Client: The target is the Toprim domain of DNA topoisomerase 1 from Mycobacterium leprae.

Target sequence: RRLVIVESPTKARKLSGYLGSAYIVESSRGHIRDLPRTAADVPAKFKSEPWARLGVNVDADFEPLYIITPEKKSTVTELKGLLQGVDELYLATDGDREGEAIAWHLMQTLKPRVPVKRMVFHEIT

Starting minibinder: NLLSWLRRVYVWLLYKPIYRVLERYIIKHGFKKLSDKTVKKLRKAEKKVLESDLSYEEIRKEGRKIYKELLKEVAEEVEEEEEEEEEEQ

Computed backbone of the complex, before any changes:
Amino acid sequence: RRLVIVESPTKARKLSGYLGSAYIVESSRGHIRDLPRTAADVPAKFKSEPWARLGVNVDADFEPLYIITPEKKSTVTELKGLLQGVDELYLATDGDREGEAIAWHLMQTLKPRVPVKRMVFHEIT
Amino acid sequence: NLLSWLRRVYVWLLYKPIYRVLERYIIKHGFKKLSDKTVKKLRKAEKKVLESDLSYEEIRKEGRKIYKELLKEVAEEVEEEEEEEEEEQ
Repeated sequence: RRLVIVESPTKARKLSGYLGSAYIVESSRGHIRDLPRTAADVPAKFKSEPWARLGVNVDADFEPLYIITPEKKSTVTELKGLLQGVDELYLATDGDREGEAIAWHLMQTLKPRVPVKRMVFHEIT
Repeated sequence: NLLSWLRRVYVWLLYKPIYRVLERYIIKHGFKKLSDKTVKKLRKAEKKVLESDLSYEEIRKEGRKIYKELLKEVAEEVEEEEEEEEEEQ
């Protein structure tokens, strides 16, 4: 079986209708990691840093602090669970820069131990 | 290919923090969002870097350059708006 991750639940339902039963199609529900929005999002390790609330270390070449957003923690847990039951992972987010970033964040967060492929679907029909 | 994908993602992940810093600056001065002009300039700089053969180190240097340029422009916009508000009182 193969796991396919797309950006939205609507796209996941549509793509699932086109793919056979060998595929599990799920949604990341947009971005799973982003810069912190509040101090509560900052990991304890960095809370004492003067740049931590900004999420960007301007003195270190604008090094970003990307975190799993609170509303996406359950999504990440669900995707990790599904990933354990499959033979391959497909990152099928859109081909624009936002979709590419989502695919990157999924790779970094899920740390898959199966083969991973990057796919872009331009049309569903 | 994989290298092209990694480069595109790296450039975006580096430039998004620059947007964040500029946005936080203007919000501290009572503005709601960056001007369309500023956003377009930053997107144009990002595209220029993507189309180049620059190394990752050179990409970071270009990011610092565009940040300094845009911060100066945004600071001037803030000063102009604050002067207009004072005159209207």

Consultant: All structures and binding outcomes here are computed by a model, not measured.

Client: The first trial makes W5F/K16D in the binder's first helix. What happens?

Consultant: The pair is predicted to strengthen binding greatly and becomes the reference. Trp5 hydrogen-bonds to target Glu100 and rests against it, Ala103 and Trp104, whereas the smaller Phe5 keeps only the packing against Glu100. Asp16 gives up Lys16's salt bridge to target Asp34, which pairs with binder Arg20 instead. Binder Leu14 and Pro17 also gain contact with target Phe62. This rearrangement may explain the gain, but neither change can be credited alone.

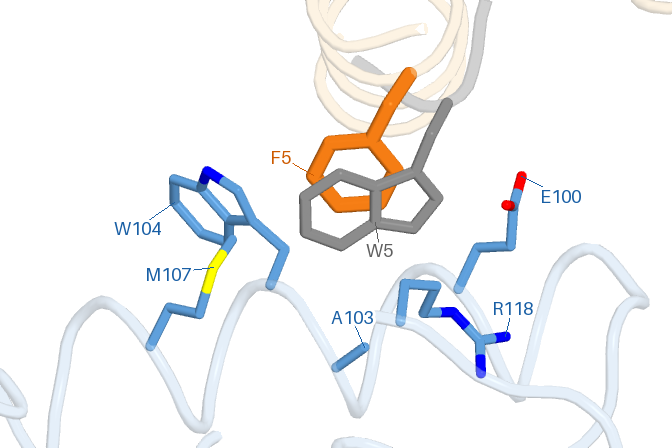
W5F near target Glu100, Ala103 and Trp104, with the old side chain gray, the new one orange and target residues blue. The close-ups each come from a single predicted structure, whose polar contacts are dashed; a bond that most other predictions lack is treated as absent in the text.

Client: What about W12Y, in the same helix?

Consultant: It is predicted to weaken binding sharply, so the reference stands. Trp12 lies against target Arg97, Ala101 and His105, and with tyrosine the binder cannot be placed reliably. This design may depend on the broader ring, though there are no new contacts to judge from.

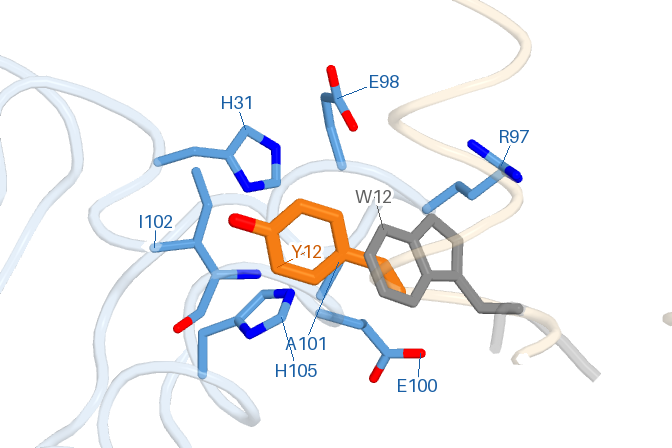
W12Y laid onto the earlier design's pose, near target Arg97, Ala101 and His105.

Client: And L13W, next door?

Consultant: Binding is predicted to weaken, and Leu13 stays. The leucine touches target Tyr66 and Trp104, while tryptophan keeps Tyr66 but trades Trp104 for Pro64. The bulky ring probably suits this space less well.

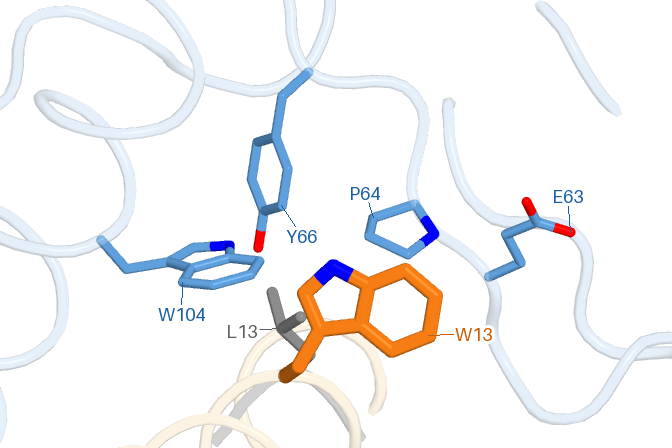
L13W among target Pro64, Tyr66 and Trp104.

Client: How does R20H fare, farther along the helix?

Consultant: This change is predicted to weaken binding severely and is dropped. Arg20 forms a salt bridge with target Asp34 and leans on Leu35, but the histidine variant has no dependable placement. A short, mostly uncharged ring may serve neither contact.

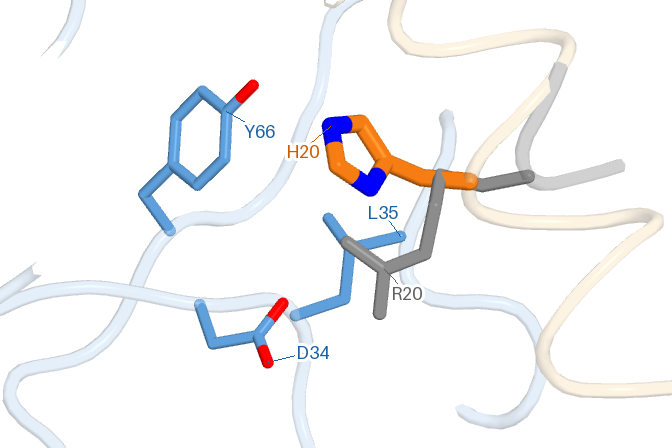
R20H beside target Asp34, Leu35 and Tyr66.

Client: What does R20K do?

Consultant: Lysine is predicted to weaken binding, so Arg20 remains. It keeps both the bridge to target Asp34 and the packing against Leu35, so the contacts do not explain the loss.

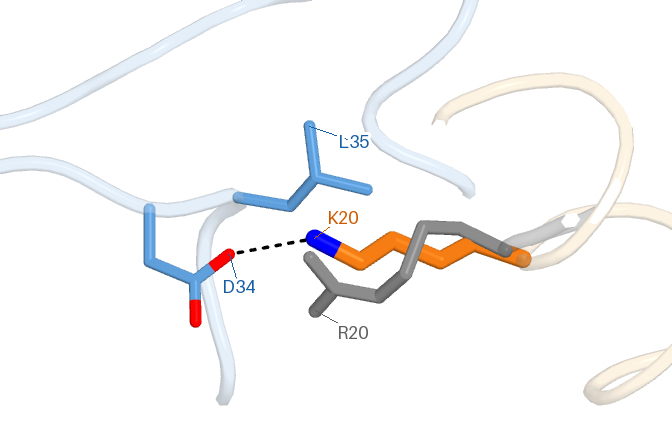
R20K beside target Asp34 and Leu35.

Client: Next is Y15Q, also in the first helix.

Consultant: That is predicted to weaken binding and is set aside. Tyr15 has no lasting target contact, whereas Gln15 meets target Arg97 and the binder shifts. New contacts form, including a salt bridge from binder Arg24 to target Asp34, but binder Arg8, Val9 and Trp12 lose contacts with target Glu100, Trp104 and Arg97, respectively. The losses appear to outweigh the gains.

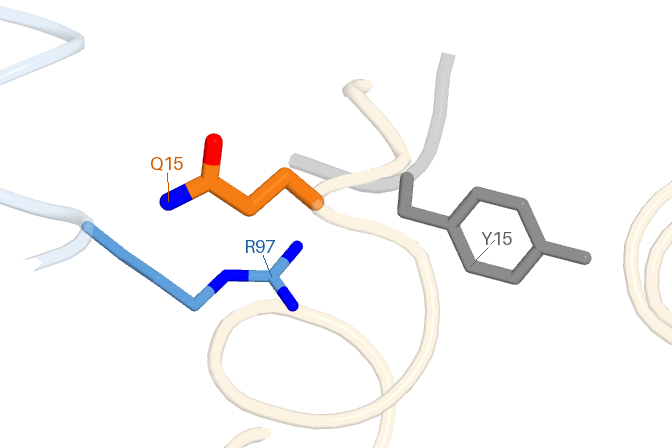
Y15Q next to target Arg97.

Client: What comes of P17L, within that helix?

Consultant: It is predicted to strengthen binding, making W5F/K16D/P17L the reference. Leu17 keeps proline's contacts with target Val56, Phe62 and Pro64 and adds Leu35. Leucine plausibly fills this nonpolar patch better, and it offers the helix a backbone hydrogen bond that proline cannot. Elsewhere, binder Trp12 leaves target Ala101, reaches Asp96 and forms a backbone hydrogen bond with Arg97, while binder Leu13 loses target Tyr66.

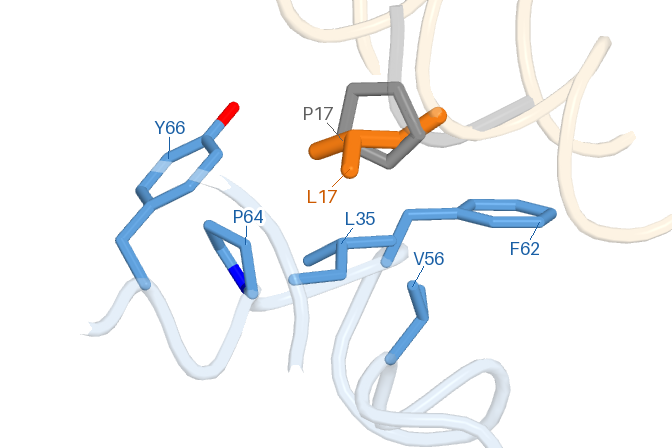
P17L among target Leu35, Val56, Phe62 and Pro64.

Client: And L13Y on this reference?

Consultant: Tyrosine is predicted to weaken binding greatly and is not kept. Like Leu13, it touches target Trp104, but binder Val21 loses target Phe62, even as binder Arg60 regains a salt bridge to target Asp61. Together with L13W, this suggests that large aromatic rings fit poorly here.

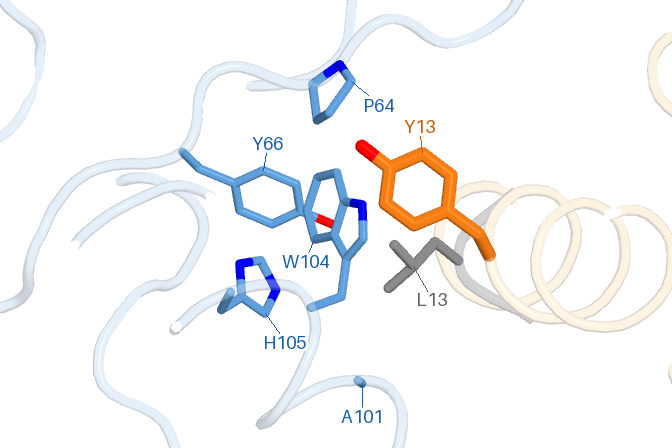
L13Y near target Tyr66, Trp104 and His105.

Client: How does W12Y do with Leu17 in place?

Consultant: This time it is predicted to strengthen binding, and it joins the reference. Tyr12 keeps the backbone hydrogen bond with target Arg97 and the packing against Arg97 and Glu100, shedding only Asp96. Those contacts do not show why tyrosine wins. However, only P17L separates the two W12Y trials, so it may reseat position 12 where a smaller ring fits.

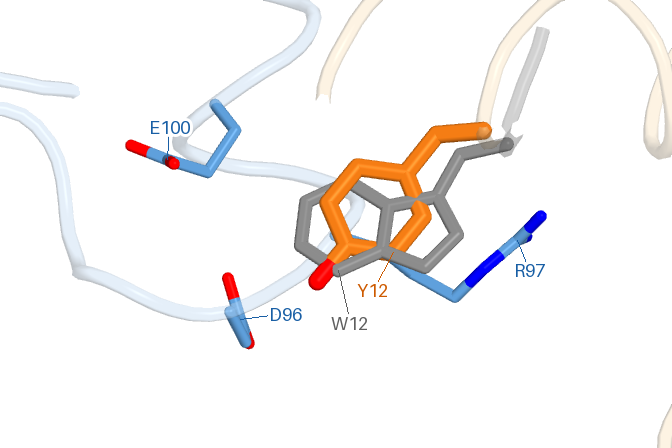
W12Y beside target Asp96, Arg97 and Glu100.

Client: What about S35A, in a binder loop?

Consultant: Predicted binding is about the same, and the reference stays. Neither serine nor alanine holds a contact with the target, so the hydroxyl seems dispensable.

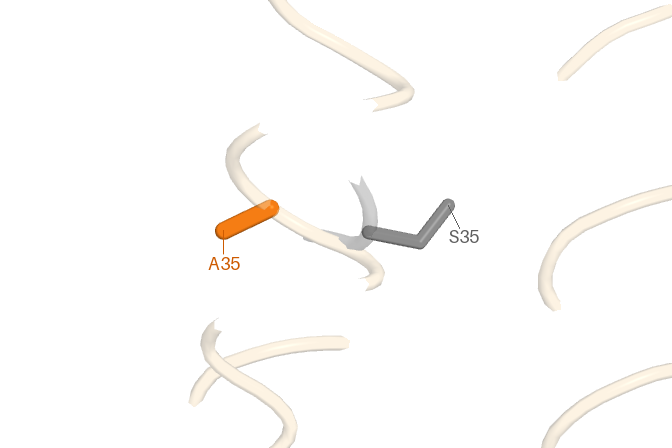
S35A, with no target residue close enough to draw.

Client: And L2M/E80A, in the first and third helices?

Consultant: The pair leaves predicted binding essentially unchanged and is not carried forward. Leu2 has no regular partner, and Met2 only grazes target Met107, Val116 and Arg118. Binder position 80 stays off the interface with either residue.

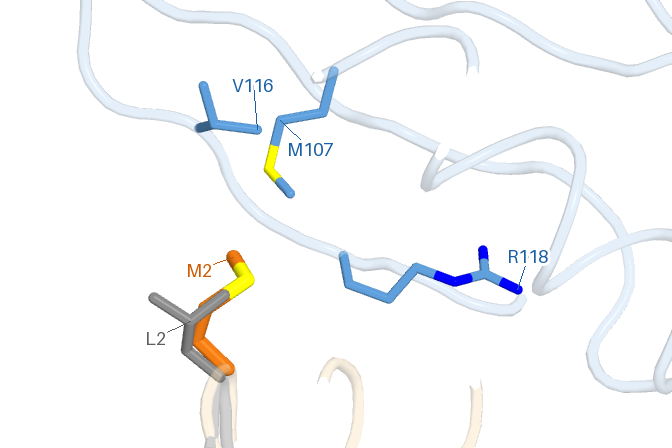
L2M near target Met107, Val116 and Arg118.

Client: What happens with L14A, in the first helix?

Consultant: It is predicted to weaken binding drastically, so Leu14 is retained. The leucine sits against target Phe62, and with alanine no trustworthy arrangement of the complex emerges. A methyl group is probably too short to cover that aromatic ring.

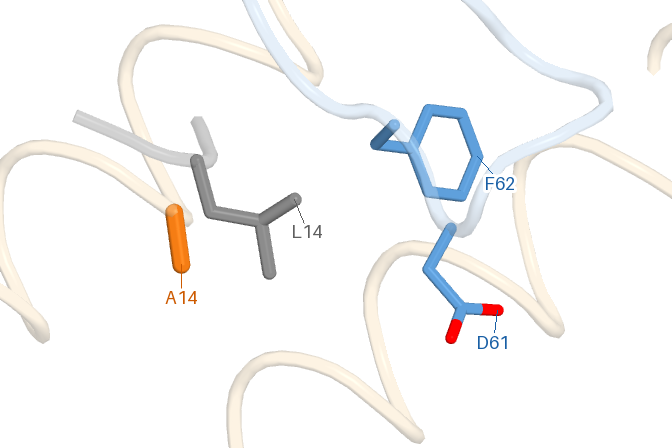
L14A beside target Asp61 and Phe62.

Client: How about its neighbor, with Y15M?

Consultant: Binding is predicted to hold level, and Tyr15 stays. Where tyrosine makes no steady contact, methionine just brushes target Arg97. Given Y15Q as well, approaching Arg97 from here seems to offer little.

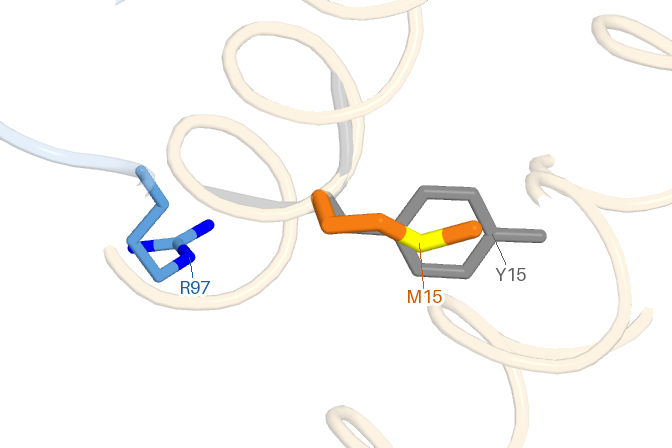
Y15M next to target Arg97.

Client: What does E85D do, near the end of the third helix?

Consultant: It makes no appreciable difference to predicted binding and is left out. The side chain shortens but keeps its charge, and neither version engages the target.

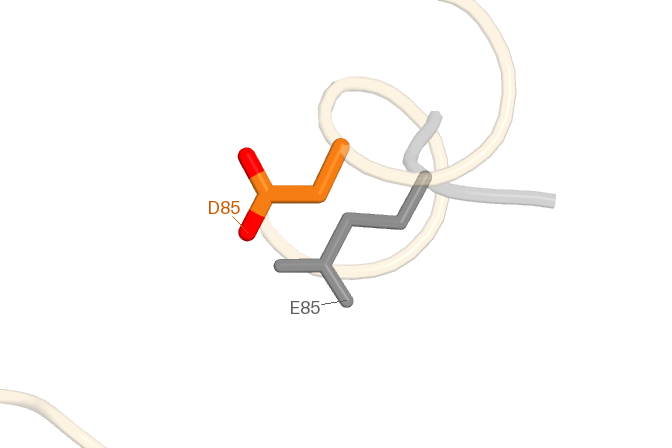
E85D, with no target residue within drawing range.

Client: And I18K, back in the first helix?

Consultant: This is predicted to weaken binding by a wide margin, so the reference keeps Ile18. Isoleucine presses against target Phe62, while lysine finds no stable partner. The binder shifts, and its Leu14 loses Phe62 too. A charged side chain likely disrupts this hydrophobic cluster.

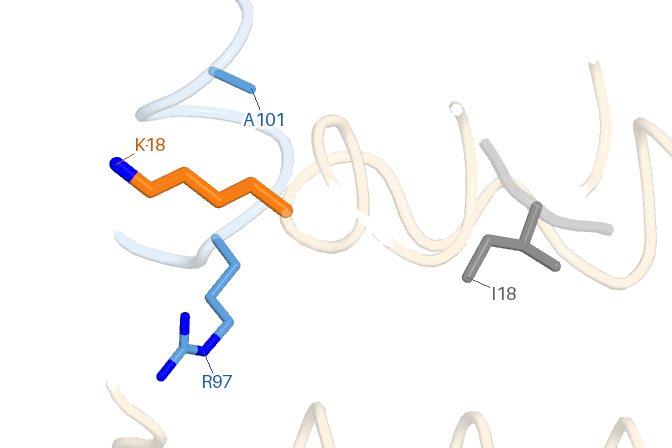
I18K with the old binder laid onto the new pose, near target Arg97 and Ala101.

Client: What about F31L, in a binder loop?

Consultant: Predicted binding hardly moves, and Phe31 remains. Neither side chain makes sustained contact with the target, which may be why the ring matters little.

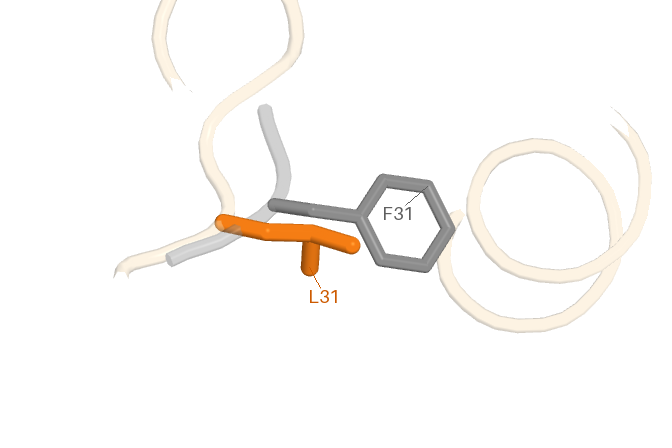
F31L, with no target residue near enough to show.

Client: How does R20I compare with the reference?

Consultant: It is predicted to bind about equally well and is not adopted. Ile20 loses the salt bridge to target Asp34 but still meets Leu35. Meanwhile, binder Asp16 gains a bridge to target Arg97, and binder Leu2 reaches target Met107, which may compensate. Since lysine keeps the Asp34 bridge yet fares worse in an earlier reference, charge alone does not seem to govern this position.

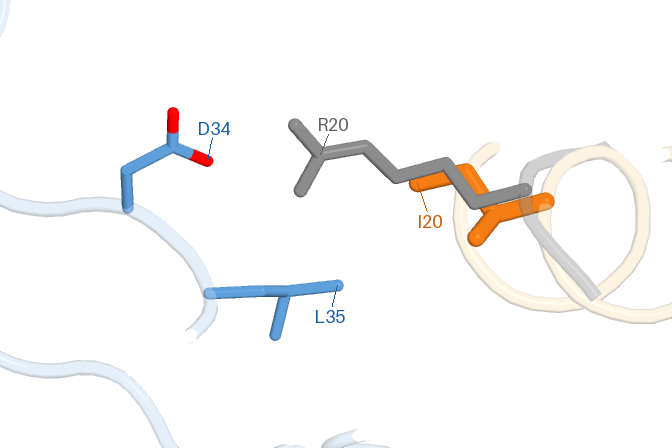
R20I beside target Asp34 and Leu35.

Client: Which design is best overall?

Consultant: It is W5F/W12Y/K16D/P17L, which is predicted to strengthen binding greatly over the start and has a confidently modelled interface.

Final sequence: NLLSFLRRVYVYLLYDLIYRVLERYIIKHGFKKLSDKTVKKLRKAEKKVLESDLSYEEIRKEGRKIYKELLKEVAEEVEEEEEEEEEEQ

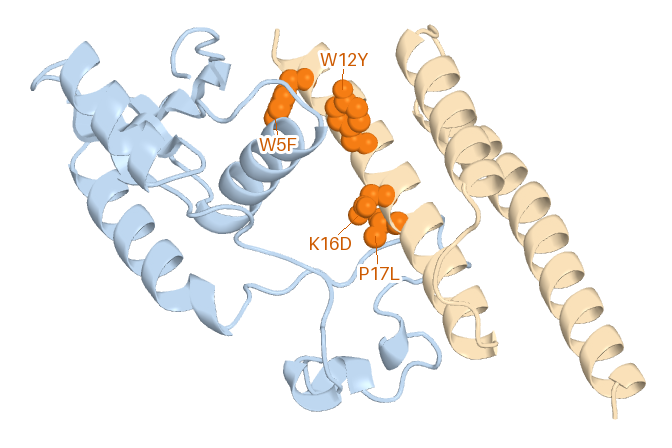
The whole final complex, with the target pale blue, the binder pale orange and side chains that differ from the start as orange spheres.

Client: What does this target want from a binder?

Consultant: The predictions favor a helix with a hydrophobic face against the target's loop around Phe62. Binder Leu14, Leu17, Ile18 and Val21 all meet that ring, joined by Tyr67 from the third helix, and Leu17 extends to target Leu35, Val56 and Pro64. Sizeable aliphatic side chains are favored at 14, 17 and 18.

A second patch, around target Trp104, takes binder Phe5, Val9 and Leu13. Beside it, an aromatic residue at binder position 12 lies against target Arg97, with tyrosine preferred when 17 is leucine and tryptophan when it is proline.

Salt bridges flank these patches, linking binder Arg8, Arg20, Glu46 and Arg64 to target Glu100, Asp34, Arg97 and Asp61, respectively. Of these, only position 20 is varied, and there isoleucine does about as well as arginine. Binder Asp16 is supported only together with Phe5.

The predictions argue against large aromatics at binder position 13, alanine at 14, glutamine at 15, lysine at 18, and histidine or lysine at 20. The changes tried in the binder's loop and acidic tail make little predicted difference.